The patch our binder covers on this target mixes greasy and charged surface: exposed aromatic rings and a leucine or two, with arginines and acids set among them. The target is a HemK-related putative methylase from Nanosalinarum sp., possibly just one domain of it. The binder is a nanobody, with positions counted straight along the chain. Everything here, structures and binding effects alike, is computed by a model, not measured at the bench.

The target reads: MVYRPREDSRLLKQAVTSLDLEDKKFLDMGTGTGYIAEAALEQGADVTAVDIDPEAVDRARDRLPSNADVIQSDLFTDVQNDFDVMAFNPPYLPESRGGSTATVSGRDGARVSQRFLGECTDHLEDDGVVVLVVSSRNGLATEGFETLCATDLWFERLKVVRVQDRF
The starting binder reads: EVQLVESGGGLVQPGGSLRLSCAASGSIDRIIAKAWYRQAPGKGRELVAGILDDGSTRYADSVKGRFTISRDNAKNTLYLQMNSLRPEDTAVYYCAFYMYDRRLGGRVLYWGQGTLVTVSS

Predicted starting complex, target first:
């Protein structure tokens, strides 16, 4: 069995490490194992890592040094701080289980990203940067967002975008 | 953890047929797409056929009309029926499952070890 590292996470890391993170307050939303958070720490950021899943929080705490702040939260619900840089890799999940992915993913797959975009503005410092993984399959409106990097799979295009004109 | 095991490769004459199978085991969750790839000596790995979670399929132009991808979701098994085989189909064939893994917090691509198909007279 050959395991290839996460395509979306590697793409997000590429985008994040192209930013100036030294002494920046960095948010890794949906941290999972802490992969993005660790990369930001290595670049000198002050890192907060967030996940809704308590097992992911435990895993990230095991991976990350004690100076990283790891929080269990549903997006920003339990997040009090503001940030200079935010990164988010939304889950691939329809809201309802068992539905057709084409039918459900087109609308429900974008819902978490839409919530994130709506909530993040209250936590963003002046001149703050927000980067987000998007898929061509999930219907999120990203017109005007800057594409930082992308990769093509035979069934979808994944992009990391910088959020523009979030107003 | 997910493991993918291919079988059904072998030596076949031009014009012959083979059926490849890929058995998946482990924590199968949220499969986005399944595919067969191949890699001929000295060449890059290329998509042969894919099937999305909604059942839609895609084929490389070089195999359309000759190869058929199918699946048995109850058995977590992916198939490739290869008909009218040609010497240029000689390659190692790889099964790939593209999934979302909640534990890892991201998309994951699992590969099998490959099965050799040799088309030669």
């Amino acid at each position: 069995m050959v395991y290839r590292p996460r395509e979306d996470s590697r793409l997000l890391k590429q985008a994040v490490t192209s930013l100036d993170l030294e002494d920046k307050k960095f948010l890794d939303m949906g941290t999972g194992t802490g992969y993005i958070a660790e990369a930001a720490l290595e670049q000198g950021a002050d890192v907060t890592a967030v996940d809704i899943d308590p097992e992911a929080v435990d895993r990230a705490r095991d991976r990350l040094p004690s100076n990283a702040d790891v929080i269990q939260s549903d997006l920003f619900t339990d997040v009090q701080n503001d940030f200079d840089v935010m990164a988010f890799n939304p889950p691939y999940l329809p809201e309802s289980r068992g539905g057709s992915t084409a039918t459900v993913s087109g609308r429900d797959g974008a819902r978490v990203s839409q919530r994130f975009l709506g909530e993040c503005t209250d936590h963003l410092e002046d001149d703050g940067v927000v980067v987000l993984v998007v898929s061509s399959r999930n219907g999120l409106a990203t017109e005007g967002f800057e594409t930082l990097c992308a990769t093509d799979l035979w069934f979808e295009r994944l992009k990391v975008v910088r959020v523009q004109d979030r107003f | 953890e997910v493991q993918l095991v291919e079988s059904g490769g072998g030596l076949v004459q031009p014009g012959g047929s083979l059926r490849l199978s890929c058995a998946a085991s482990g924590s199968i969750d949220r499969i986005i797409a399944k595919a067969w790839y191949r890699q001929a000596p000295g060449k890059g790995r290329e998509l042969v056929a894919g099937i999305l979670d909604d059942g839609s399929t895609r084929y490389a132009d070089s195999v359309k009309g000759r190869f058929t991808i199918s699946r048995d979701n109850a058995k977590n098994t992916l198939y490739l029926q290869m008909n009218s085989l040609r010497p240029e189909d000689t390659a190692v064939y790889y099964c790939a499952f593209y999934m979302y893994d909640r534990r890892l917090g991201g998309r994951v691509l699992y590969w099998g070890q490959g099965t050799l198909v040799t088309v030669s007279s």

In the starting model, the binder's A33, A35 and L52 sit against the target's W154, and D53 pairs with the target's R137. On the third loop, CDR3, Y100 packs on P91 and Y92, while R107 forms salt bridges with D8 and E156. This design is our first parent. Each round changes the current parent, and a change is carried forward only if the prediction improves.

Round 1 is Y110P, in CDR3. Introduced into the binder, Y110P gives a predicted affinity that is roughly conserved, so the parent stays. Y110 packs on the target's M1 and Y3; P110 has no steady contact, and D53 loses its hydrogen bond to Y92. Perhaps the tyrosine's packing was adding little.

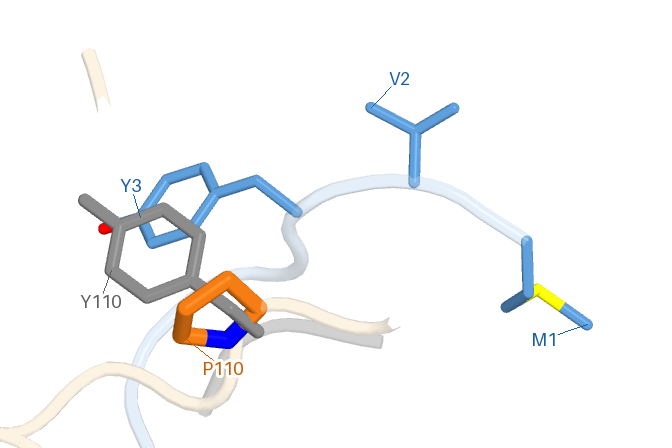
Y110P near the target's M1, V2 and Y3, with the old side chain gray, the new one orange and the target's residues blue. Here and below, any dashes link polar atoms that lie close in one sampled model; the text follows the consensus of the predictions, so the two can differ.

Round 2 is A33F, in CDR1. With A33F, predicted binding deteriorates versus the parent, which we keep. A33 is a small residue packed on the target's W154 and F155. The model finds no reliable placement for F33, so there are no new contacts to read. The likely problem is bulk: a phenyl ring needs far more room than a methyl group.

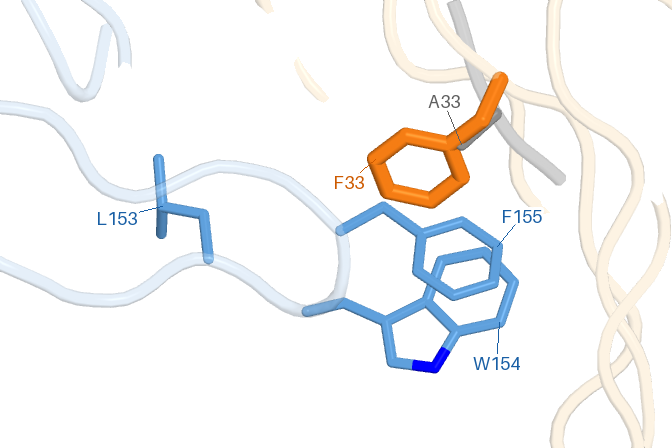
A33F beside the target's L153, W154 and F155.

Round 3 is L52T, in CDR2. As a result of L52T, predicted affinity increases, and this design becomes the parent. L52 packs on W154 and F155; T52 keeps both and adds R137. Elsewhere, the binder's Y37 gains a hydrogen bond to W154. Threonine is smaller and more polar, which probably sits better beside a charged arginine.

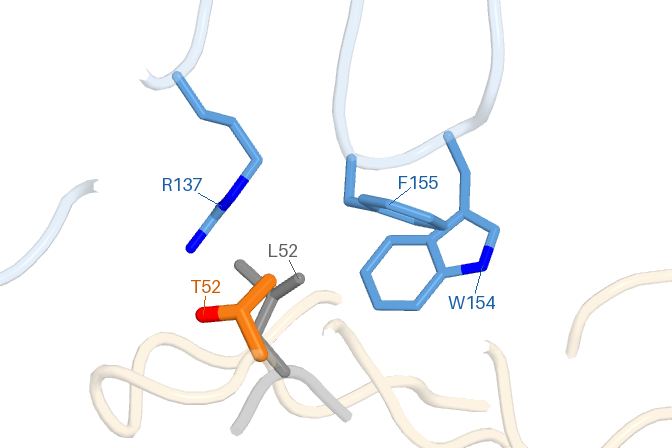
L52T beside the target's R137, W154 and F155.

Round 4 pairs D53Y in CDR2 with R103I in CDR3. The binder bearing both is predicted to engage the target about as tightly as the parent does, so the parent stays. D53 gives up its salt bridge with R137, but neighboring D54 picks one up, and Y53 packs on Y92 and E95. I103 still packs on R59, now without a like charge beside it. Gains and losses may simply cancel.

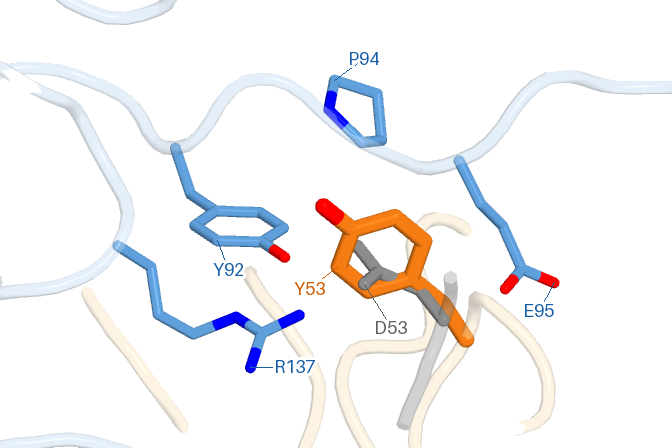
D53Y near the target's Y92, P94, E95 and R137.

Round 5 combines A35I, D53Y and R107M. Here's the takeaway for the trio: predicted binding deteriorates by a wide margin, and the parent stays. A35 packs on W154, D53 pairs with R137, and R107 pairs with D8 and E156. None of the replacements gets a trustworthy placement. D53Y was tolerated in round 4, so suspicion leans toward the other two: methionine has no charge to offer those acids, and isoleucine is bulkier than alanine.

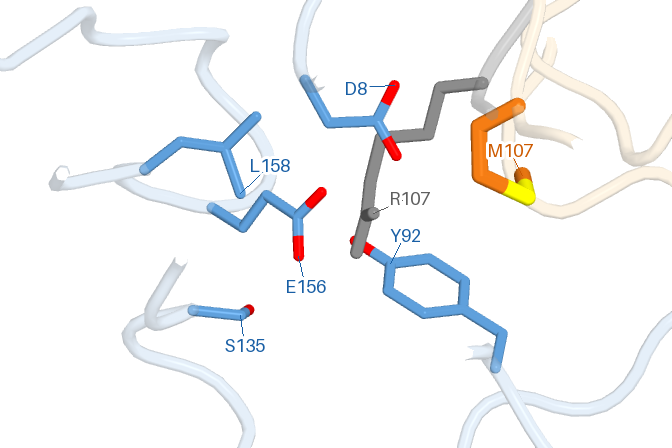
R107M near the target's D8, Y92, S135, E156 and L158.

Round 6 combines T52Y, Y100L and Y110F. Carrying them, the complex with the target appears far less stable than the parent in the model, so the parent stays. T52 touches R137, W154 and F155, and Y100 packs on P91 and Y92; Y110 has no steady contact in this parent. The new pose is unreliable, so blame can't be assigned, though bulk at 52 and a lost aromatic ring at 100 are both plausible.

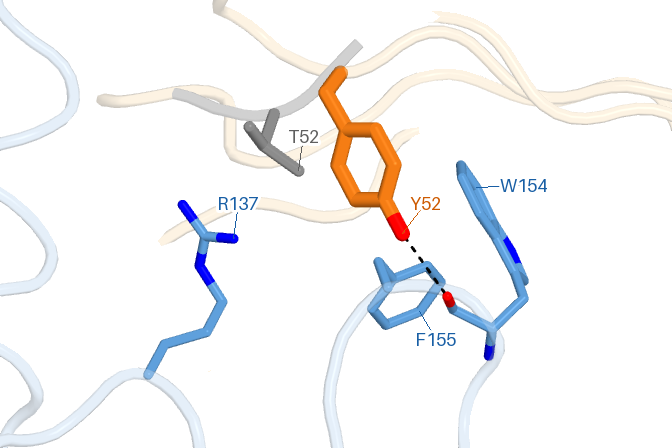
T52Y beside the target's R137, W154 and F155.

Round 7 combines K34M in CDR1 with G106S and L109G in CDR3. Introduced into the binder, they give a predicted affinity that is improved, and we have a new parent. The clearest new contacts are at 106: glycine only grazes the target, while S106 packs on R6 and hydrogen-bonds to D8 and S9. M34 and G109 make only slight contact, and Y37 loses its bond to W154. Serine's polar side chain suits these polar neighbors, but the three changes aren't separated.

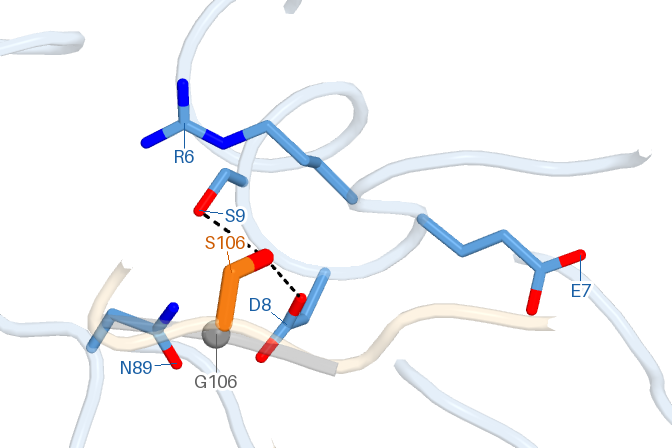
G106S near the target's R6, E7, D8, S9 and N89.

Round 8 pairs R102Q with R107W, both in CDR3. With this pair, predicted binding deteriorates sharply versus the parent, which we keep. R102 has no steady contact to lose. R107 has plenty: salt bridges with D8 and E156, plus packing on L158. The new pose can't be trusted, but an uncharged tryptophan can't replace those salt bridges, which is the likelier trouble.

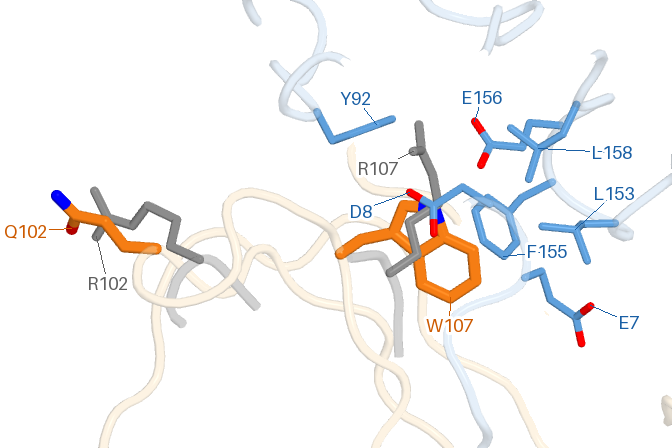
R107W and R102Q near the target's E7, D8, Y92, L153, F155, E156 and L158.

Round 9 pairs G50L in CDR2 with S106Q in CDR3. As a result, predicted affinity decreases, and by a lot; the parent stays. L50 packs on W154, which G50 only grazes, but T52 loses its own packing there. Q106 keeps R6 and S9 and drops the hydrogen bond to D8. Those modest shifts don't really explain so large a fall.

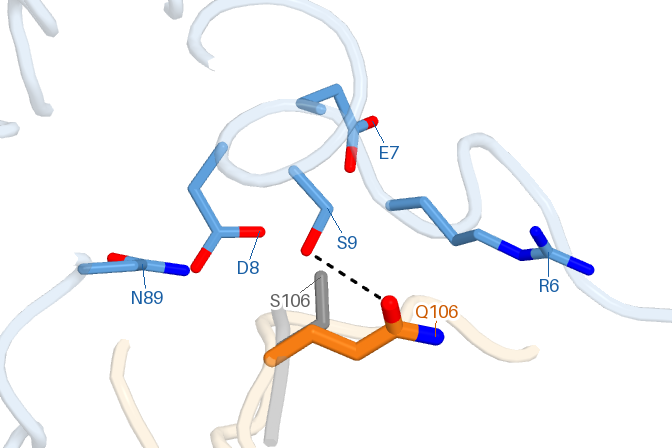
S106Q near the target's R6, E7, D8, S9 and N89.

Round 10 is D54S, in CDR2. The binder bearing D54S is predicted to engage the target about as tightly as the parent does, so the parent stays. D54 only grazes T101, S105 and R137; S54 grazes R137 alone, while Y98 gains packing on Y3. A charge is lost near R137, but D53 still supplies one, which may be why little moves.

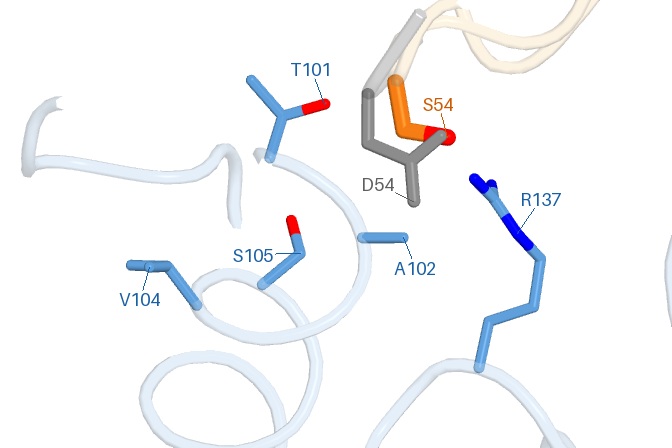
D54S near the target's T101, A102, V104, S105 and R137.

Round 11 pairs R30I in CDR1 with V108W in CDR3. Here's the takeaway for the pair: predicted binding improves, and the design becomes the parent. R30 packs on P94; I30 covers Y92 as well. V108 just brushes V2, P5 and R6, whereas W108 packs properly on P5 and R6. The backbone of G105 loses a hydrogen bond to N89. Added nonpolar surface is the probable gain, shared between the two changes as far as we can tell.

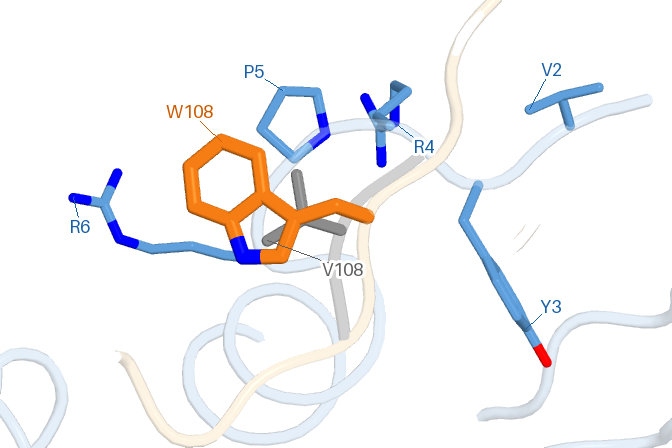
V108W near the target's V2, Y3, R4, P5 and R6.

Round 12 pairs A35Y with S106R. Carrying both, the complex with the target appears far less stable than the parent in the model, so the parent stays. A35 packs on W154, and S106 works with R6, D8 and S9. Neither replacement is placed reliably. Tyrosine is much larger than alanine, and R106 would bring a positive charge toward the target's R6; either could hurt.

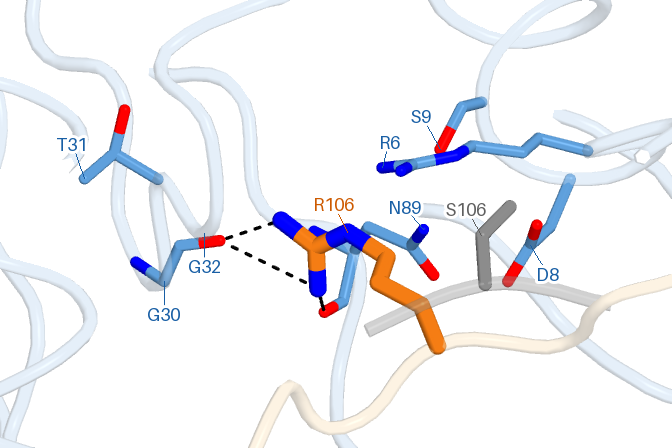
S106R near the target's R6, D8, S9, G30, T31, G32 and N89.

Round 13 pairs G50E with S106G. Introduced into the binder, they give a predicted affinity that is badly compromised, and the parent stays. G50 grazes W154, and S106 holds its contacts with R6, D8 and S9. The pose is again unreliable. Glycine at 106 is what earlier parents carried, so the large, charged glutamate at 50 is the stronger suspect, though unproven.

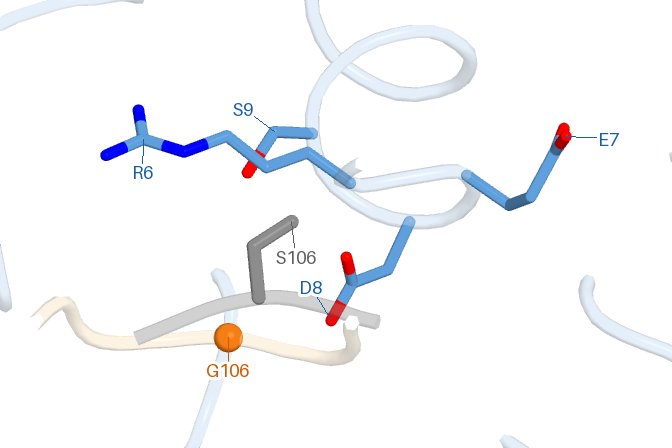
S106G near the target's R6, E7, D8 and S9.

Round 14 pairs D54S with L104E in CDR3. With this pair, predicted binding improves over the parent, and the design takes its place. S54 merely grazes R137. L104 barely meets T33, while E104 forms a salt bridge with R6. D54S alone made little difference in round 10, so the new opposite-charge pair is the likelier source, although the parent has changed since then.

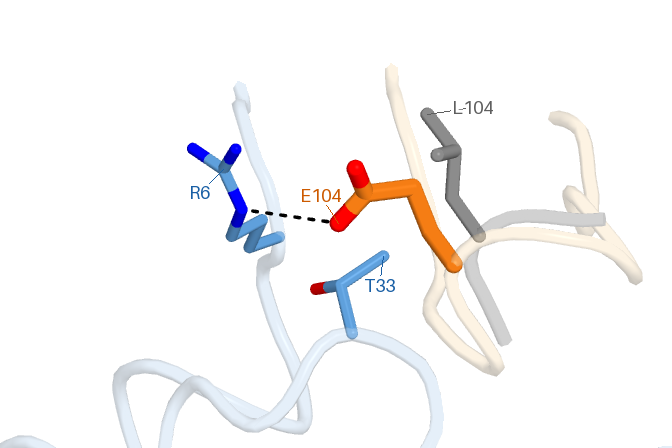
L104E near the target's R6 and T33.

Round 15 pairs E104D with R107Y. As a result, predicted affinity decreases, and the parent stays. D104 keeps the salt bridge with R6 and adds a hydrogen bond to T33. Y107 packs widely and hydrogen-bonds to the target's own R107 and to E156, but the salt bridges with D8 and E156 are gone. Losing that positive charge probably outweighs the extra contact.

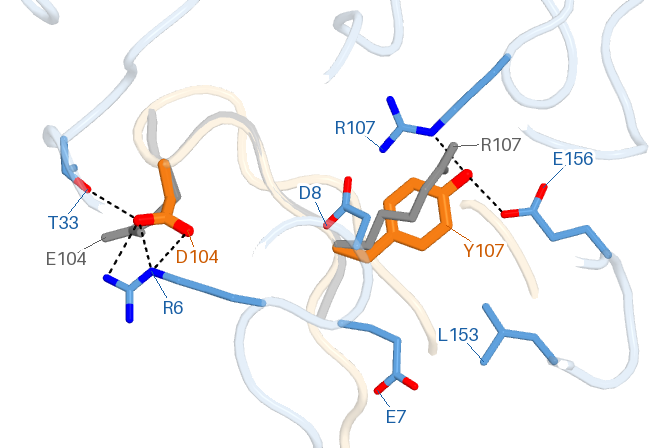
R107Y and E104D near the target's R6, E7, D8, T33, R107, L153 and E156.

So the round 14 design finishes as the overall best, predicted to bind far better than the start. It carries R30I, K34M, L52T, D54S, L104E, G106S, V108W and L109G.

The final binder reads: EVQLVESGGGLVQPGGSLRLSCAASGSIDIIIAMAWYRQAPGKGRELVAGITDSGSTRYADSVKGRFTISRDNAKNTLYLQMNSLRPEDTAVYYCAFYMYDRREGSRWGYWGQGTLVTVSS

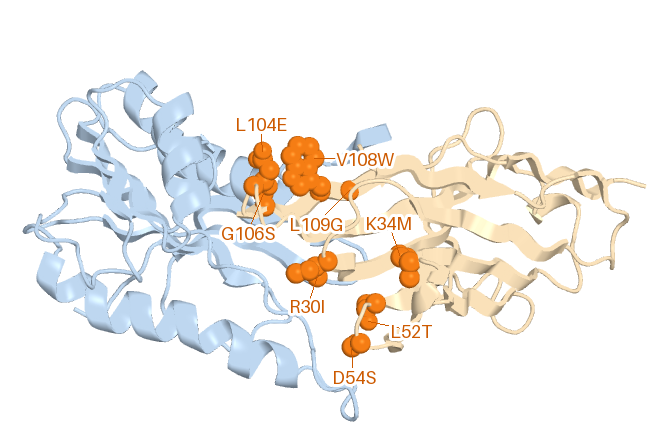
The whole final complex, with the target pale blue, the binder pale orange and the side chains that differ from the start shown as orange spheres.

What does this target want from a binder? The predictions favor a positive charge at 107, facing D8 and E156: methionine, tryptophan and tyrosine all came with losses, though always alongside other changes. Around W154, they favor small residues. Phenylalanine at 33 fails on its own, larger residues at 35 and 50 appear only in failing combinations, and threonine at 52 beats leucine.

Near R6, an acid at 104 looks useful, and so does a small polar serine at 106, while a broad aromatic at 108 and a nonpolar residue at 30 add packing. Each of those gains arrived in company, so hold them a little loosely. Y100, on P91 and Y92, is worth keeping, though its one replacement was never isolated. Positions 53, 54, 103 and 110 look more forgiving, each having taken at least one change without a clear loss. Above all, avoid bulk against W154 and avoid giving up the charge at 107.